# Side-chain swaps in a minibinder against a DUF4142 domain-containing protein

The target was a DUF4142 domain-containing protein from *Reichenbachiella*.

Target sequence: MKILLVIFATSMLISTPVRIDSKIVYKALSGDSMELVTTALAKLEKESESAEVRAYTGALLTKKASFVKGVADKVKAFKEGATMLEEEIEADGANIEFRFLRLAVQEKSPGILGYKDNMDEDKKMILENYSDLSASLRRQIANYAQSSEFMPSSELPK

Starting binder sequence: MFFKYKDLSKEEAIALLKEMDEIDKSGEEVSKEMYERFFNYMQRNVDELLTFSEENKEKILKFLKR

All structures and outcomes here were computed, and none was measured experimentally.

## The surface around target Ile112 and Val71

L64V, in binder helix 4, gave a predicted loss against the starting design, which served as the template. Leu64 had rested against target Ile112 and Leu113, and the variant could not be placed reliably. The shorter valine may have fallen short of that hydrophobic pair.

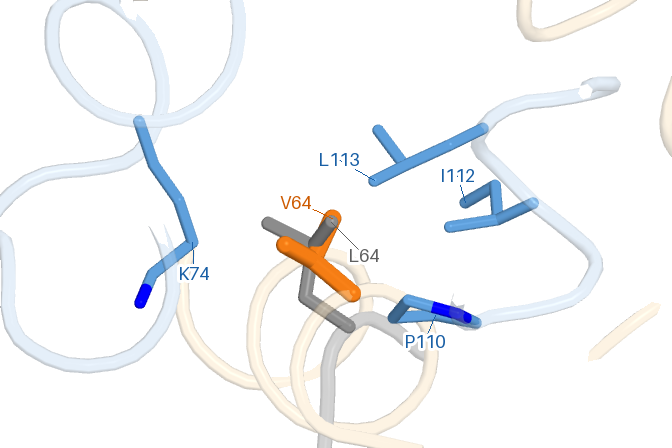
L64V near target Ile112 and Leu113, with the old side chain gray, the new one orange and target residues blue. Only one of the repeated predictions is pictured each time, with dashes for its possible hydrogen bonds; the text counts only contacts that most of the models share.

F39H/I60V/L61T was a poorer predicted binder. In helix 2, Phe39 had covered target Phe78, Leu113 and Gly114; in helix 4, Ile60 and Leu61 had met target Val71, with Leu61 also reaching Lys74. No dependable pose emerged, and no swap could be blamed individually.

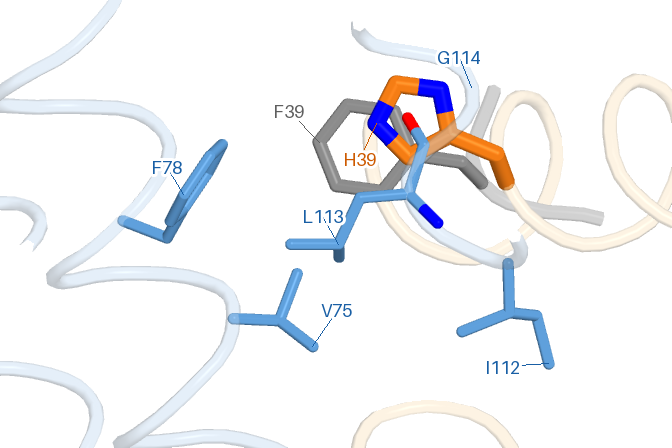
F39H beside target Phe78, Leu113 and Gly114.

K4F, in the binder's N-terminal loop, left computed binding about level, and the template was kept. Phenylalanine could not reproduce the salt bridge from Lys4 to target Asp117, so that pairing may have mattered little, although the variant's pose was uncertain.

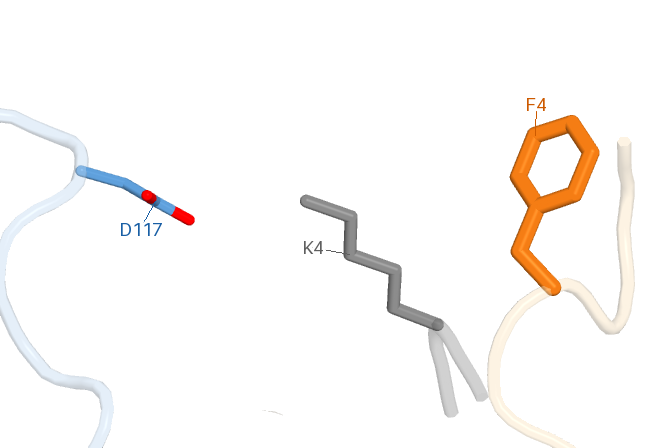
K4F, overlaid on the template's pose, with target Asp117.

With F38Y in helix 2, computed binding went down. Phe38 had lain against target Ile112, and the tyrosine design had no trustworthy pose. The added hydroxyl may have been poorly suited to such nonpolar surroundings.

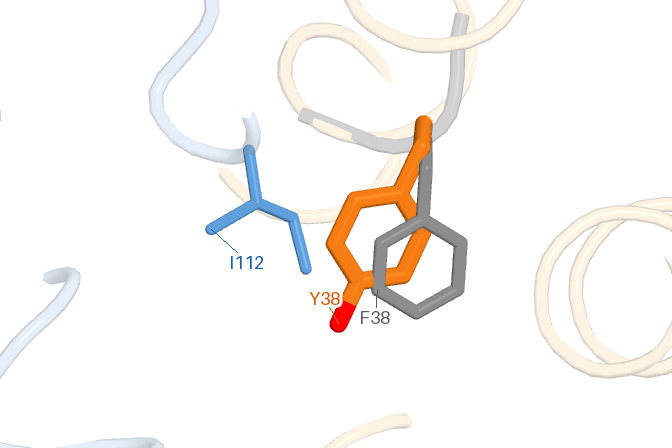
F38Y, overlaid on the template's pose, with target Ile112.

E36D/K57S/I60F was inferior by the score. Glu36 in helix 2 had sat near the like-charged target Asp117, and aspartate preserved that negative charge. In helix 4, Lys57 had grazed target Val71 while Ile60 packed against it. With three swaps and an unresolved pose, the cause stayed open.

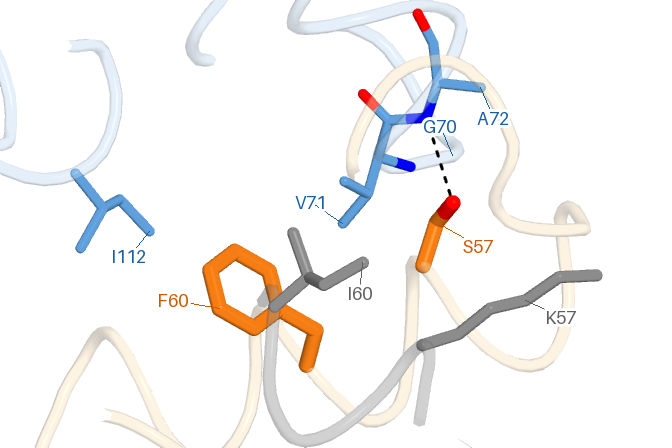
I60F and K57S near target Gly70, Val71 and Ala72.

L64R brought a predicted loss. It put a long, charged side chain where leucine had met target Ile112 and Leu113, and the binder found no convincing placement. Together with the valine result, this suggested that both leucine's shape and its hydrophobicity suited the spot.

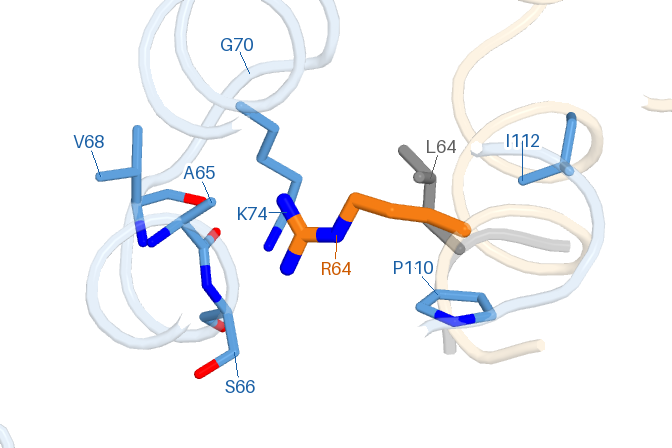
L64R, overlaid on the template's pose, near target Lys74, Pro110 and Ile112.

Computed binding also went down for L61W/L64A/R66M. The design enlarged the residue facing target Val71 and Lys74, trimmed the one facing Ile112 and Leu113, and replaced the terminal arginine that had brushed target Pro110. Its pose was unreliable, and the effects could not be separated.

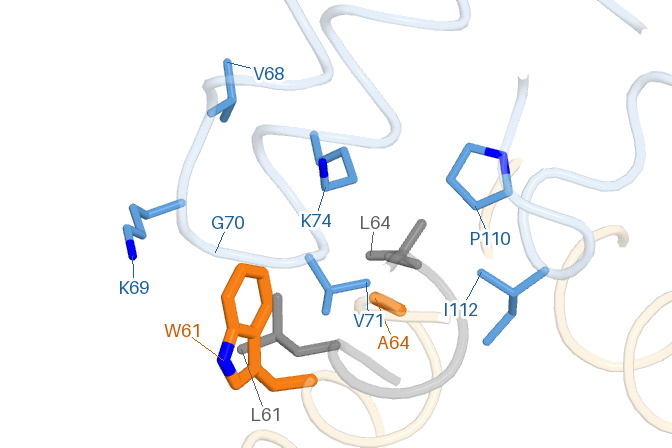
L61W and L64A near target Val71, Lys74 and Ile112.

## From target Asp117 to the Ala72–Lys79 helical face

E36K/Q43F/F63L produced a large predicted gain and became the template. In helix 2, Lys36 formed a salt bridge with target Asp117 where glutamate had presented a like charge. Phe43 kept glutamine's packing and backbone hydrogen bond to target Lys79, and Leu63 in helix 4 stayed on target Ile112. Elsewhere, binder Phe2 reached target Tyr115, while Lys4 lost its salt bridge and Phe39 left target Gly114. Charge reversal was a plausible contributor, but no swap was tested alone.

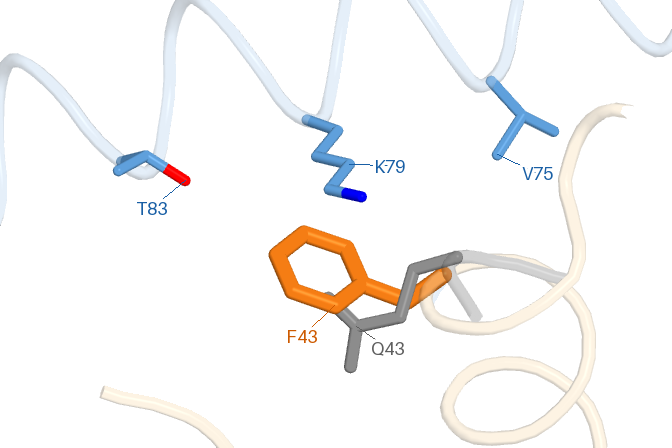
Q43F beside target Val75, Lys79 and Thr83.

L49T, in helix 3, was a far poorer predicted binder than this new template. Leu49 had packed against target Ala72 and Val75. The smaller, more polar threonine probably covered them less well, though no reliable pose was available to confirm it.

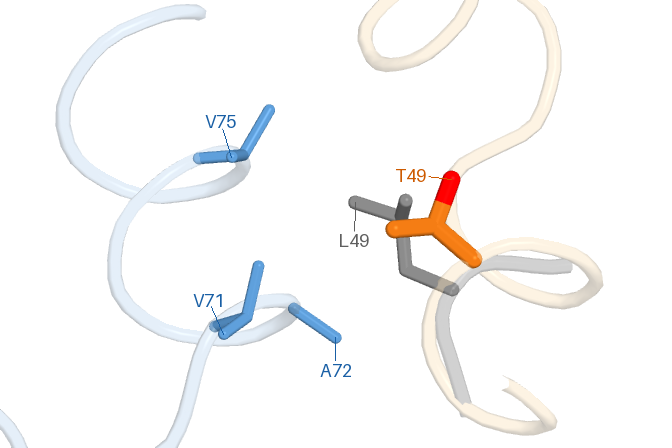
L49T, overlaid on the template's pose, with target Val71, Ala72 and Val75.

Y35M, in helix 2, lowered computed binding. Tyr35 had spanned target Gly111 and Ile112, whereas methionine touched only Ile112. Binder Lys36 gained contact with target Gly114, and Met42 lost Ile112. A flexible chain may have been a poor substitute for the broad aromatic ring.

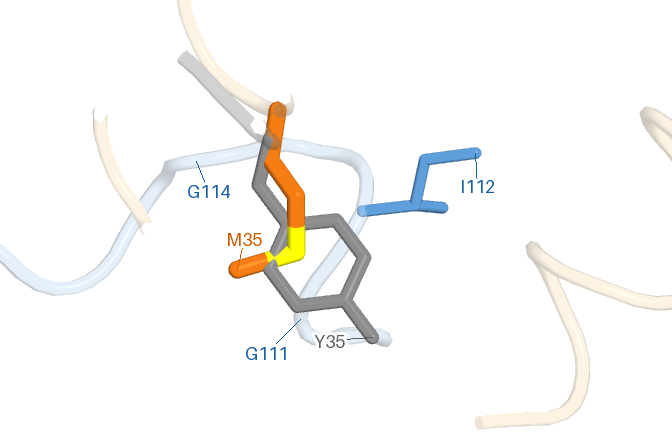
Y35M beside target Gly111, Ile112 and Gly114.

L61I caused a large predicted loss. Leu61 had lain on target Val71 and Lys74, and its isomer yielded no credible pose. Because size and hydrophobicity were conserved, the branch closer to the backbone may have disturbed the fit or helix 4 itself.

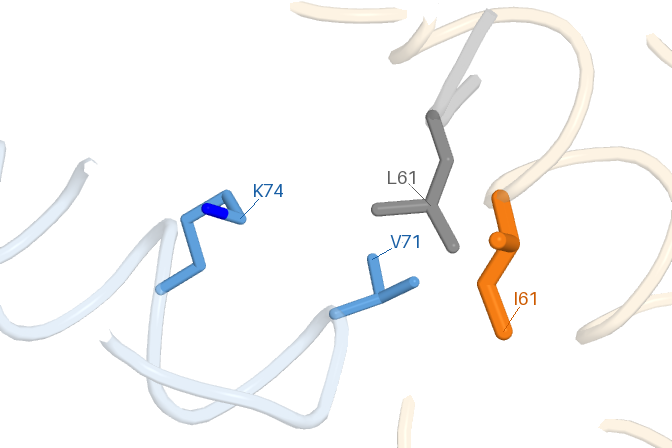
L61I with target Val71 and Lys74.

F43Y was far inferior by the score. Tyrosine still packed against target Lys79 but lacked the backbone hydrogen bond. Binder Phe2, Met20 and Leu49 also lost their contacts with target Tyr115, Ile112 and Val75, respectively, suggesting that accommodating the hydroxyl shifted the wider interface.

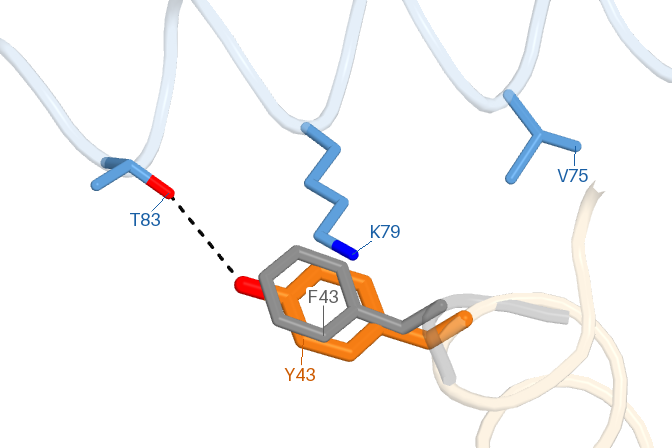
F43Y beside target Val75, Lys79 and Thr83.

For F3R/Y35Q/L49Y, computed binding fell sharply. Phe3, in the N-terminal loop, had made no consistent target contact, but Tyr35 had covered target Gly111 and Ile112, and Leu49 target Ala72 and Val75. Those two positions were the likelier causes, although the combined swaps and uncertain pose prevented attribution.

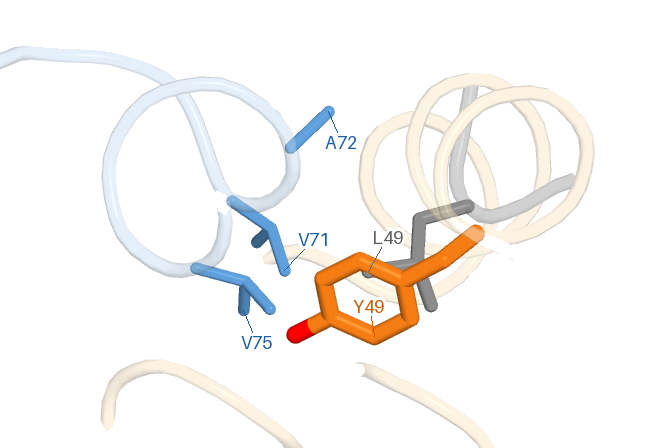
L49Y, overlaid on the template's pose, with target Val71, Ala72 and Val75.

V46A, in helix 3, led to a large predicted loss. Val46 had sat against target Ala72 and Lys76, and the alanine design could not be positioned with confidence. Removing two methyl groups may have left a gap against the target helix.

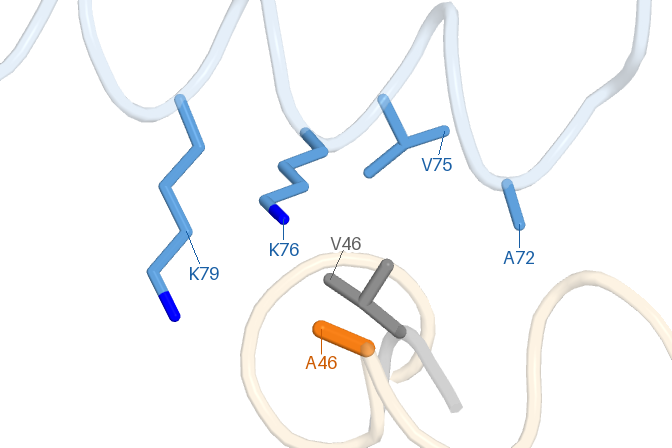
V46A, overlaid on the template's pose, near target Ala72 and Lys76.

## The target's Pro110–Asp117 segment and the Val71 edge

K36R/L63Y/L64T was a much poorer predicted binder, with no dependable pose. Arginine retained the positive charge that had paired with target Asp117. The other swaps brought hydroxyls to where Leu63 had met target Ile112 and Leu64 had met Pro110, Ile112 and Leu113. Earlier results at position 64 made threonine a suspect, without isolating it.

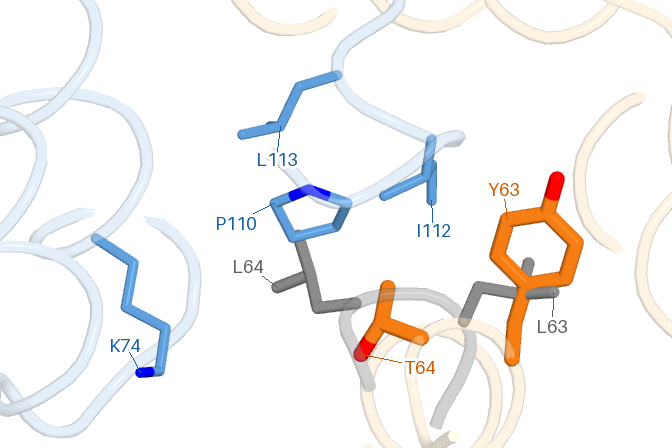
L64T and L63Y, overlaid on the template's pose, near target Pro110, Ile112 and Leu113.

L61Y was inferior by the score. Tyrosine kept leucine's contact with target Val71, and it packed against Gly70 and hydrogen-bonded to its backbone, but it gave up Lys74. The new bond apparently did not compensate for losing leucine's fit.

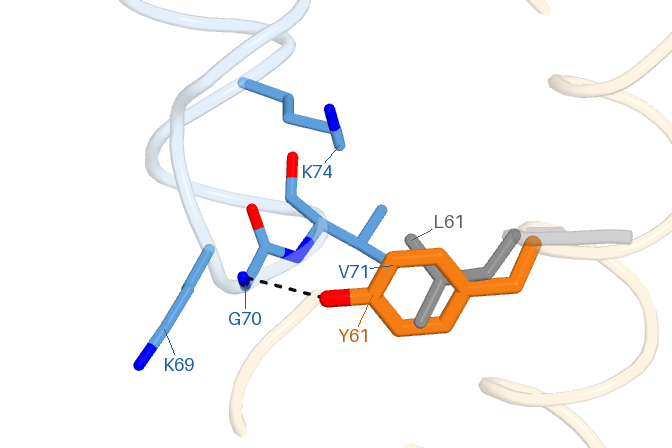
L61Y with target Gly70, Val71 and Lys74.

With F39R, computed binding rose substantially, and this design became the template. Phe39 had packed against target Phe78 and Leu113. Arginine left Phe78, kept Leu113, and added both packing and a hydrogen bond to the backbone of Gly114. Binder Phe2 gained target Thr83 and Phe43 gained Val75, while Met42 lost Ile112. Arginine probably suited this helix-to-loop junction by combining a nonpolar stem with a far-reaching hydrogen-bond donor.

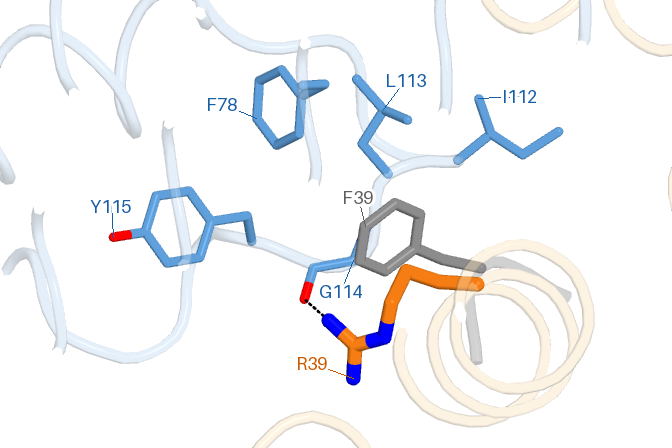
F39R beside target Phe78, Leu113 and Gly114.

R66Q, at the binder's C terminus, gave a large predicted loss and an unreliable pose. Arg66 had made only glancing contact with target Pro110, so the contacts did not explain the result.

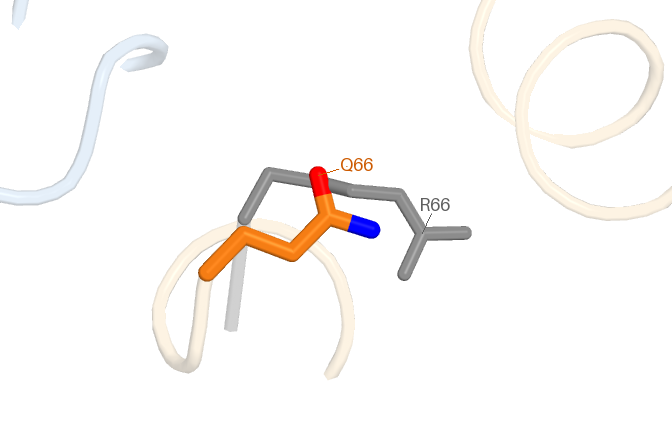
R66Q, with no target residue close enough to be drawn.

Y35Q on its own was a far poorer predicted binder. Glutamine preserved tyrosine's contacts with target Gly111 and Ile112 and even added a hydrogen bond to the Ile112 backbone. The contacts did not account for the drop, although, as with methionine, loss of the aromatic ring may have mattered.

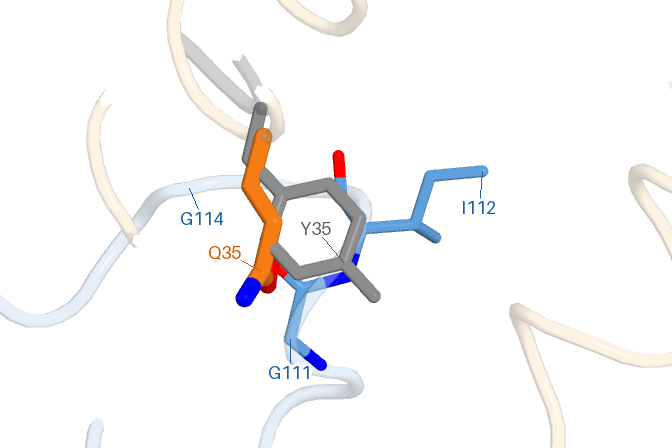
Y35Q beside target Gly111, Ile112 and Gly114.

## The whole interface

The best design carried E36K/F39R/Q43F/F63L. It was a far better predicted binder than the starting design, and its interface was modelled with confidence.

Final binder sequence: MFFKYKDLSKEEAIALLKEMDEIDKSGEEVSKEMYKRFRNYMFRNVDELLTFSEENKEKILKLLKR

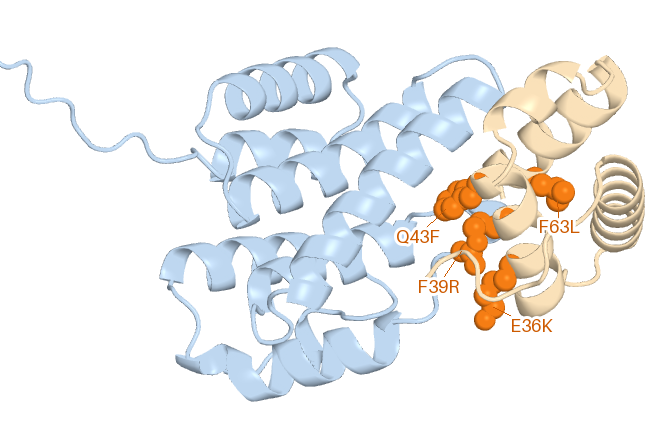
The final complex, with the target pale blue, the binder pale orange and side chains that differ from the start as orange spheres.

The predictions favored close nonpolar packing on two parts of the target. Along its Val71–Lys79 helical face, they preferred binder Val46, Leu49 and Leu61 to every replacement tried, and phenylalanine to tyrosine at position 43. Around target Ile112 and Leu113, they preferred the aromatic Tyr35 and Phe38 and the aliphatic Leu64.

Beside that hydrophobic surface, the predictions favored positively charged binder residues: Arg39 reaching the backbone of target Gly114, and Lys36 opposite Asp117, although the latter was supported only in combination with other swaps. They also favored keeping Arg66, for unclear reasons.

The changes to avoid, by these predictions, were shortening the side chain at binder position 46, 49 or 64, altering leucine's branching at 61, adding a hydroxyl to Phe38 or Phe43, and placing a charge at 64. An extra hydrogen bond at position 35 or 61 did not make up for replacing the original side chain.